# Reading the interface of a minibinder for an Rrf2 family regulator

The starting design is a helical minibinder of 93 residues that finds no reliably predicted seat on its target, a bacterial Rrf2 family transcriptional regulator. All structures and binding effects described here are computed, not measured in a laboratory.

Target sequence: MIYSIGCEYAIRAMTYLAENTKPGEYCLLRTITNEHDLPQHFVGKIFQSLVRAGLLYSAKGRGGGFALRRSAEEIRLYDIVQAIDGTERLTRCIIGLARCDDTQPCPQHDWWQPQRQQIERMLMETSLADLARNAVAKRGGAPARAKEGS

Starting binder: SEELKRLVREALETGDEDALVDYLDENVGDLPEAAFEEEGTEIFIVIMGGEPEDVENVEEYDDPESDALFFRGMEIFHRVYERIQRRRRRRNQ

Backbone model:
Amino acid sequence: MIYSIGCEYAIRAMTYLAENTKPGEYCLLRTITNEHDLPQHFVGKIFQSLVRAGLLYSAKGRGGGFALRRSAEEIRLYDIVQAIDGTERLTRCIIGLARCDDTQPCPQHDWWQPQRQQIERMLMETSLADLARNAVAKRGGAPARAKEGS
Amino acid sequence: SEELKRLVREALETGDEDALVDYLDENVGDLPEAAFEEEGTEIFIVIMGGEPEDVENVEEYDDPESDALFFRGMEIFHRVYERIQRRRRRRNQ
Repeated sequence: MIYSIGCEYAIRAMTYLAENTKPGEYCLLRTITNEHDLPQHFVGKIFQSLVRAGLLYSAKGRGGGFALRRSAEEIRLYDIVQAIDGTERLTRCIIGLARCDDTQPCPQHDWWQPQRQQIERMLMETSLADLARNAVAKRGGAPARAKEGS
Repeated sequence: SEELKRLVREALETGDEDALVDYLDENVGDLPEAAFEEEGTEIFIVIMGGEPEDVENVEEYDDPESDALFFRGMEIFHRVYERIQRRRRRRNQ
């Protein structure tokens, strides 16, 4: 698994924001989590970390919630993974050693290292906007449907 | 319940989730994954000494170490859910 379930939820929730809002436009967490059937309190903690990382704004009160701090074109998947998991998961050995390096290579190091580098490059090259466009294309051009949270 | 809190703490401390899986399989009905994980999150917040709260705003941040514990707890409930569903599929005809 190249990133945690927390990253998965973060990416899905932020893709919703990219599809349905402009930077600085607030959306309630409950709206986001209901559309994707996501656990609200876990995604809330995830979003707190994303605010800390400078990827989201937060605002209290009516008309508040969470907003993209940058355009979806400027946010990479790598930024989200770094904010939630750090980069250490990406450097793990496939057989569970602490990290992949040339001084203590695992039996599969020569095979695994190019694959891991490919995954890392994909994360760096894929923007949140790319994901939003791909998600819309798969649904035949319809935006994600919002669901009421209560 | 106090038993559920004890089992979650045990899973966090030892990494052994078997008792937690057994307990939840016996005591929680068939739920969608998001609902199951939401219940687990609320339990985890209480274990951390907090109260479930509206997280629509980031009025007060938990420190990064508290966030790490929540993310670890989320991983536990995600794994537990998958194990329960696998067991229930084998029992179903």

Each mutant is built on the current lead, the best design so far, and compared with it. Mutations always refer to the binder.

## 1. E37M

E37, a glutamate in helix 3, has no assignable partners because the starting pose is uncertain. With methionine, the design comes out far ahead in the prediction and becomes the current lead. M37 rests against target P39 and F42, a nonpolar patch that probably suits a flexible hydrophobic chain better than a charge.

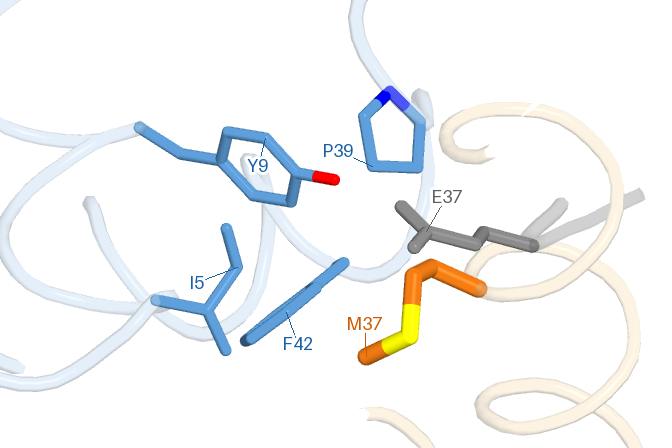
E37M beside target I5, Y9, P39 and F42, with the old side chain gray, the new one orange and target residues blue. Here and below, any dashes link polar atoms that lie close in one sampled model; the discussion ignores those that don't recur across predictions.

## 2. F70A

In helix 5, F70 lies against target F42 and K45. The alanine mutant comes out behind in the prediction and is dropped. A70 reaches only K45, and binder F71 also loses F42. Binder M74 picks up target Y9 and I46, apparently too little to replace the missing ring.

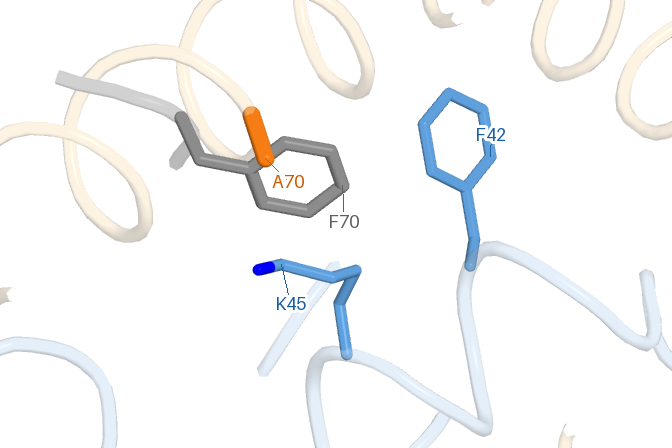
F70A with target F42 and K45.

## 3. T41V/E59L

T41 in helix 3 contacts target H41 and F42, while E59 in helix 4 only grazes target Q48. The pair comes out ahead in the prediction, and both mutations are carried forward.

V41 retains F42. L59 covers target G44, K45 and Q48, and its backbone hydrogen-bonds to Q48. Elsewhere, binder E38 gains a hydrogen bond to the target's F42 backbone, the backbone of binder Y61 bonds to K45, and binder D62 forms a salt bridge with target R52, while binder E53 and V55 lose contacts. Better nonpolar packing may explain the gain, but neither mutation can be credited alone.

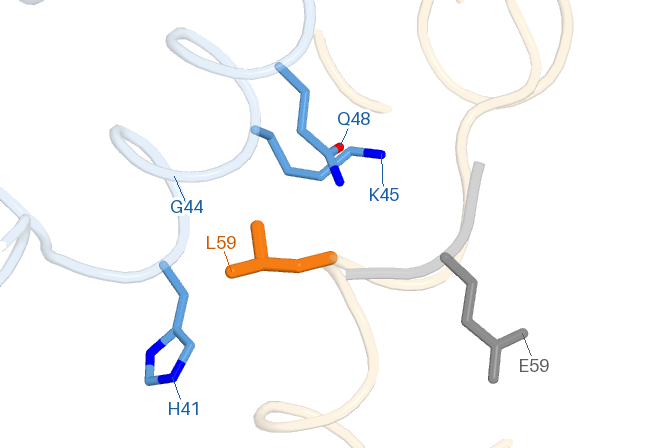
E59L near target H41, G44, K45 and Q48, with the old binder superimposed on the new pose.

## 4. F70A

In the new lead, F70 still leans on target F42 and K45. This time alanine comes out far behind in the prediction. Binder positions 70 and 71 again lose F42, despite new contacts elsewhere. The same loss in two backgrounds suggests that aromatic cover over F42 matters.

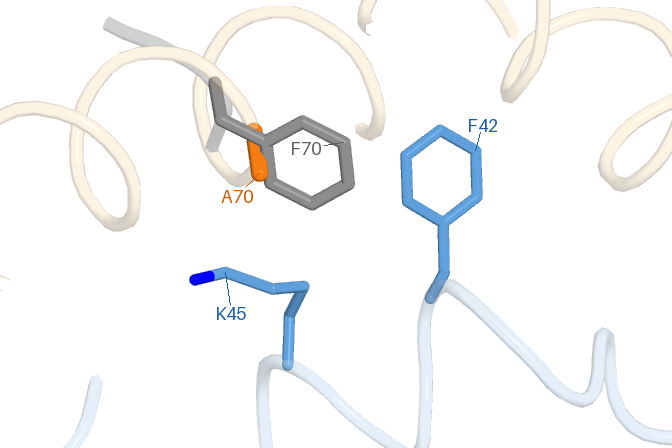
F70A in the updated binder, with target F42 and K45.

## 5. L59I

L59 spans target G44, K45 and Q48. Its isomer isoleucine comes out about level in the prediction, so leucine stays. I59 keeps G44 and the backbone hydrogen bond to Q48 but gives up the other packing. Binder E60 gains a salt bridge with target K60, which may compensate.

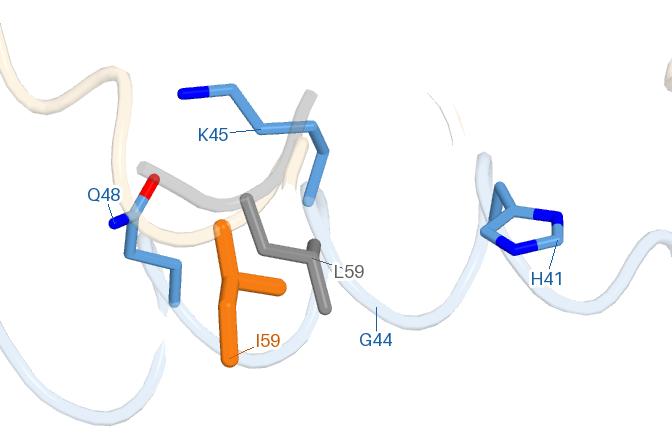
L59I with target H41, G44, K45 and Q48.

## 6. E38K

E38 in helix 3 nestles against target P39, Q40 and H41, hydrogen-bonding to the backbone of Q40, H41 and F42 and to the H41 side chain. Reversing its charge puts the mutant far behind in the prediction.

K38 merely brushes F42, and binder M37 loses target P39 and F42. A target helix begins here, and a helix's first turn exposes backbone NH groups. Glutamate probably caps them by accepting hydrogen bonds, which lysine's charged amine cannot do.

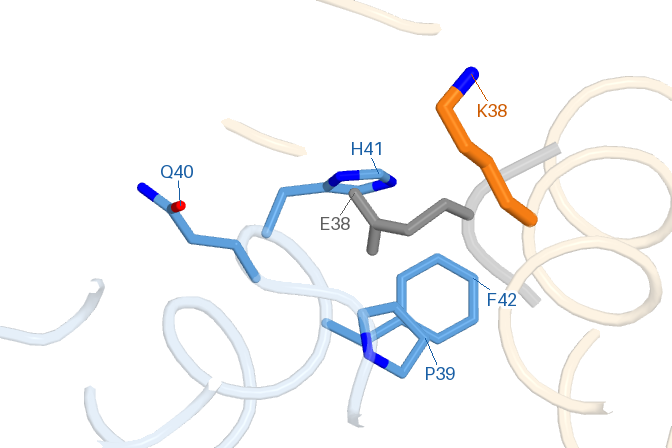
E38K with target P39, Q40, H41 and F42.

## 7. E38N

The same glutamate, bonded to the target backbone from Q40 to F42, now becomes a neutral amide. The prediction places this mutant far behind. N38 still bonds to the Q40 and H41 backbone, but misses F42 and the hydrogen bond to the H41 side chain. A full cap seems to need glutamate's reach, its charge, or both.

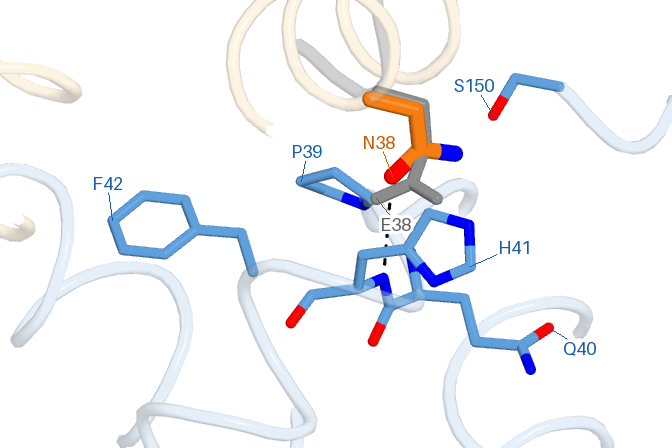
E38N beside target P39, Q40, H41 and F42.

## 8. H78Q

H78 in helix 5 sits against target I5. Glutamine comes out behind in the prediction. Q78 still touches I5, but binder E75 loses its hydrogen bond to the I5 backbone and lies between an attractive target R89 and a repulsive target D85. The histidine ring may help hold this edge in position.

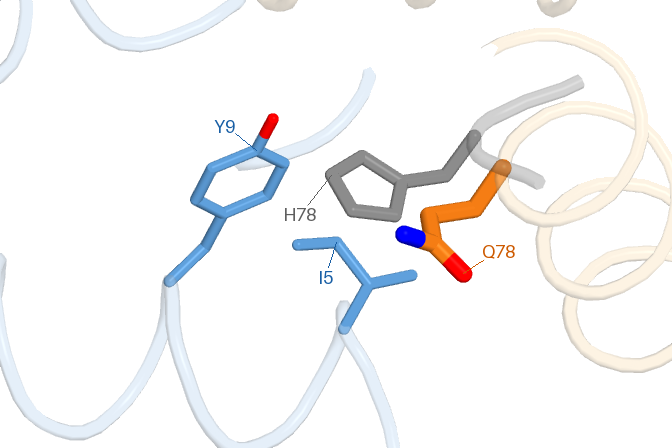
H78Q with target I5 and Y9.

## 9. E33L/E38N

Both sites lie in helix 3, where E33 hydrogen-bonds to target Y9 and E38 caps the target helix starting at Q40. Together the mutations come out far behind in the prediction. L33 hardly reaches Y9, and N38 touches target P39 and H41 without hydrogen bonding. E38N alone already carries a large penalty, so the share due to E33L is unclear.

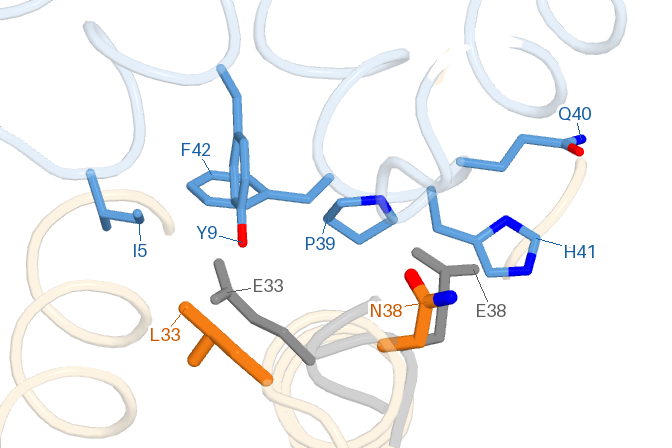
E33L/E38N with target I5, Y9, P39, Q40, H41 and F42.

## 10. E33F

Here E33, the hydrogen-bond partner of target Y9, changes alone. Phenylalanine leaves the design behind in the prediction. F33 packs against Y9 but cannot bond to its hydroxyl, and binder D62 loses its salt bridge with target R52. The polar link appears more useful here than ring packing.

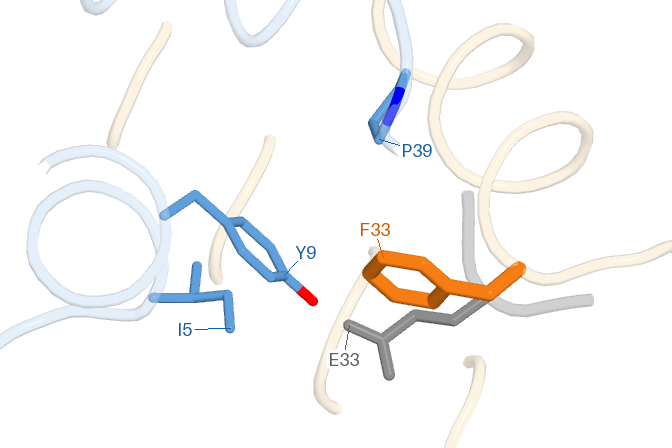
E33F with target I5, Y9 and P39.

## 11. A34L

The small A34 in helix 3 fits against target L38 and P39. With leucine, the mutant comes out far behind in the prediction. L34 adds target D37, but binder E33 loses its bond to target Y9, and binder E38 loses packing against target Q40 and H41. The extra bulk probably wedges these neighbors away from their partners.

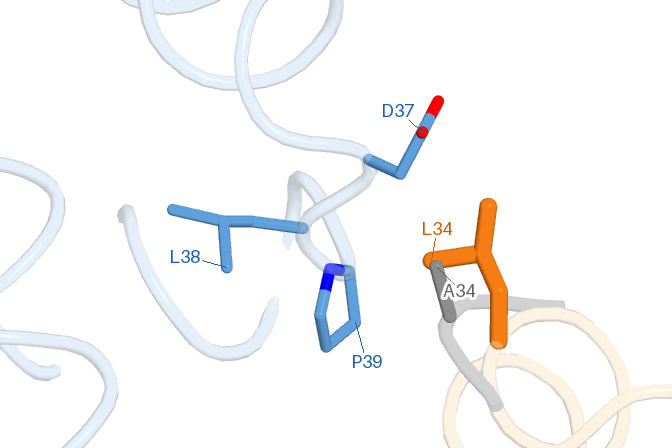
A34L with target D37, L38 and P39.

## 12. E38L

A hydrocarbon side chain replaces E38, which hydrogen-bonds to target Q40, H41 and F42. In the prediction, this mutant lands far behind. Binder L38 only skims target P39, and binder A34 and M37 both lose that proline. As with lysine and asparagine, failure to supply the full cap is the likely cause.

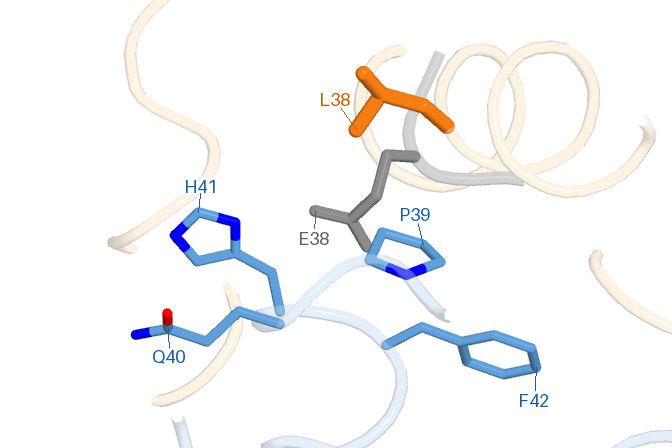
E38L with target P39, Q40, H41 and F42.

## 13. M74I

M74 in helix 5 touches target F42. Isoleucine comes out behind in the prediction, even though I74 reaches target Y9 and I46 as well as F42. Binder F71 loses target F42 and K45, and binder E38 loses its bond to the F42 backbone. The branched side chain may crowd its surroundings.

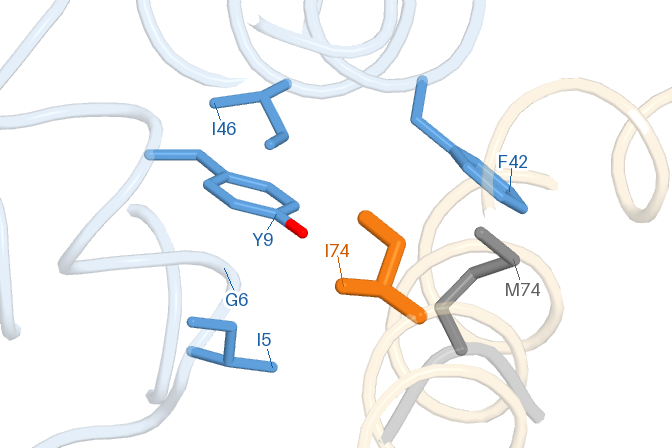
M74I with target I5, G6, Y9, F42 and I46.

## 14. M37I

In the current lead, M37 lies among target Y9, P39 and F42. The isoleucine version falls behind in the prediction. I37 keeps P39 and F42 but loses Y9, suggesting that methionine's length matters along with its nonpolar character.

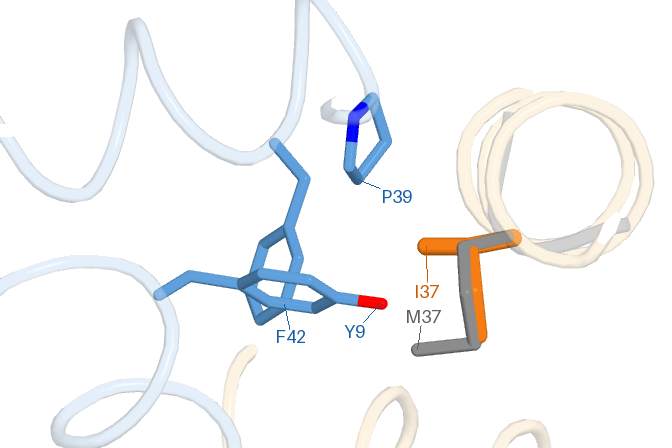
M37I with target Y9, P39 and F42.

## 15. V28H

V28 in helix 2 has no persistent partner on the target. Histidine comes out ahead in the prediction and joins the current lead. H28 has no lasting target contact either. Binder V41 gains target H41, and binder D62 loses target R52, but the same shifts accompany E33F, so the contacts do not explain the improvement.

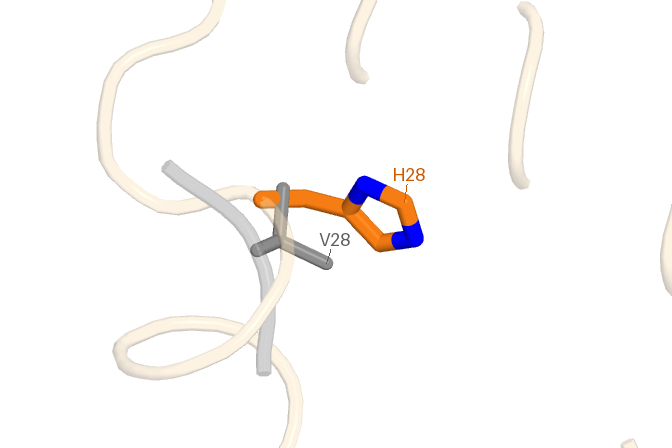
V28H, with no target residue near enough to draw.

## 16. Y61F

Y61, in a binder loop, hydrogen-bonds through its backbone to target K45. Removing its hydroxyl sets the mutant behind in the prediction. F61 preserves the backbone bond, and binder D62 even gains contacts with target Q48 and R52. The interface offers no clear reason for the loss.

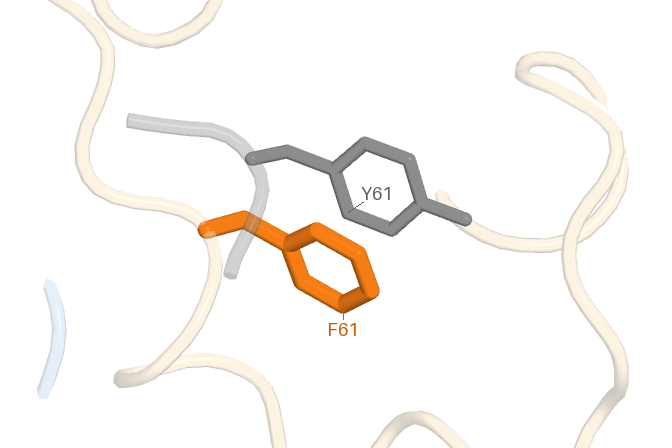
Y61F, with no target residue close enough to appear.

## 17. E60A

E60 in helix 4 makes no consistent contact with the target. Alanine comes out behind in the prediction, so glutamate stays. A60 likewise has no regular partner, and the contacts leave this result unexplained.

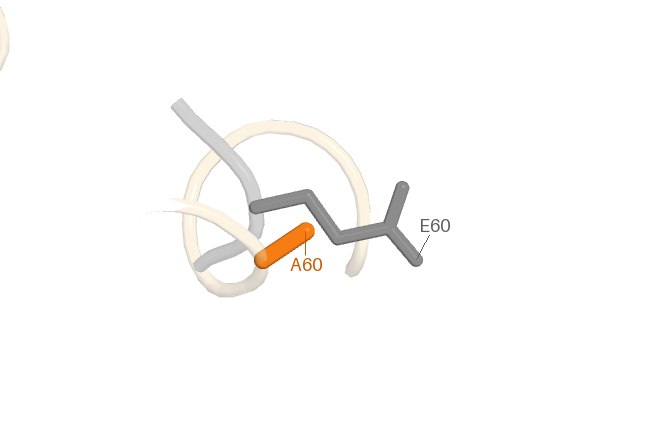
E60A, with no target residue within drawing range.

## The final design and what the target wants

The best design overall is V28H/E37M/T41V/E59L. It comes out far ahead of the start in the prediction, and its interface is modelled with confidence.

Final binder: SEELKRLVREALETGDEDALVDYLDENHGDLPEAAFMEEGVEIFIVIMGGEPEDVENVLEYDDPESDALFFRGMEIFHRVYERIQRRRRRRNQ

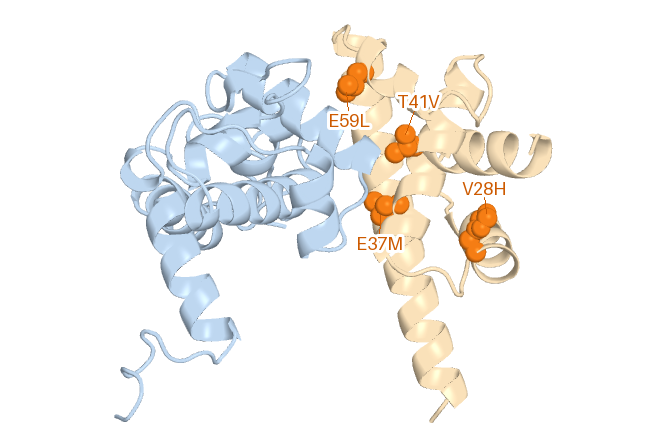
The final complex, with the target pale blue, the binder pale orange and side chains that differ from the start as orange spheres.

The predictions favor a binder that caps the target helix at Q40 to F42 and surrounds target F42 with nonpolar side chains. Binder E38 supplies the cap, while M37, V41, F70, F71 and M74 supply the packing. Methionine is preferred to isoleucine at binder positions 37 and 74, and an aromatic ring to alanine at 70.

Around this center, they favor a small binder residue at 34, a hydrogen-bonding glutamate at 33 for target Y9, histidine at 78 beside target I5, and leucine or isoleucine at 59 over target G44. Binder D67, never varied, forms salt bridges with target K45 and R52. Binder H28, E60 and Y61 are preferred for reasons the contacts do not reveal.

For predicted binding, the changes most to avoid are replacing binder E38, adding bulk at A34 and removing the F70 ring. Extra contacts at one position are a poor trade when they disturb the cap or the packing around target F42.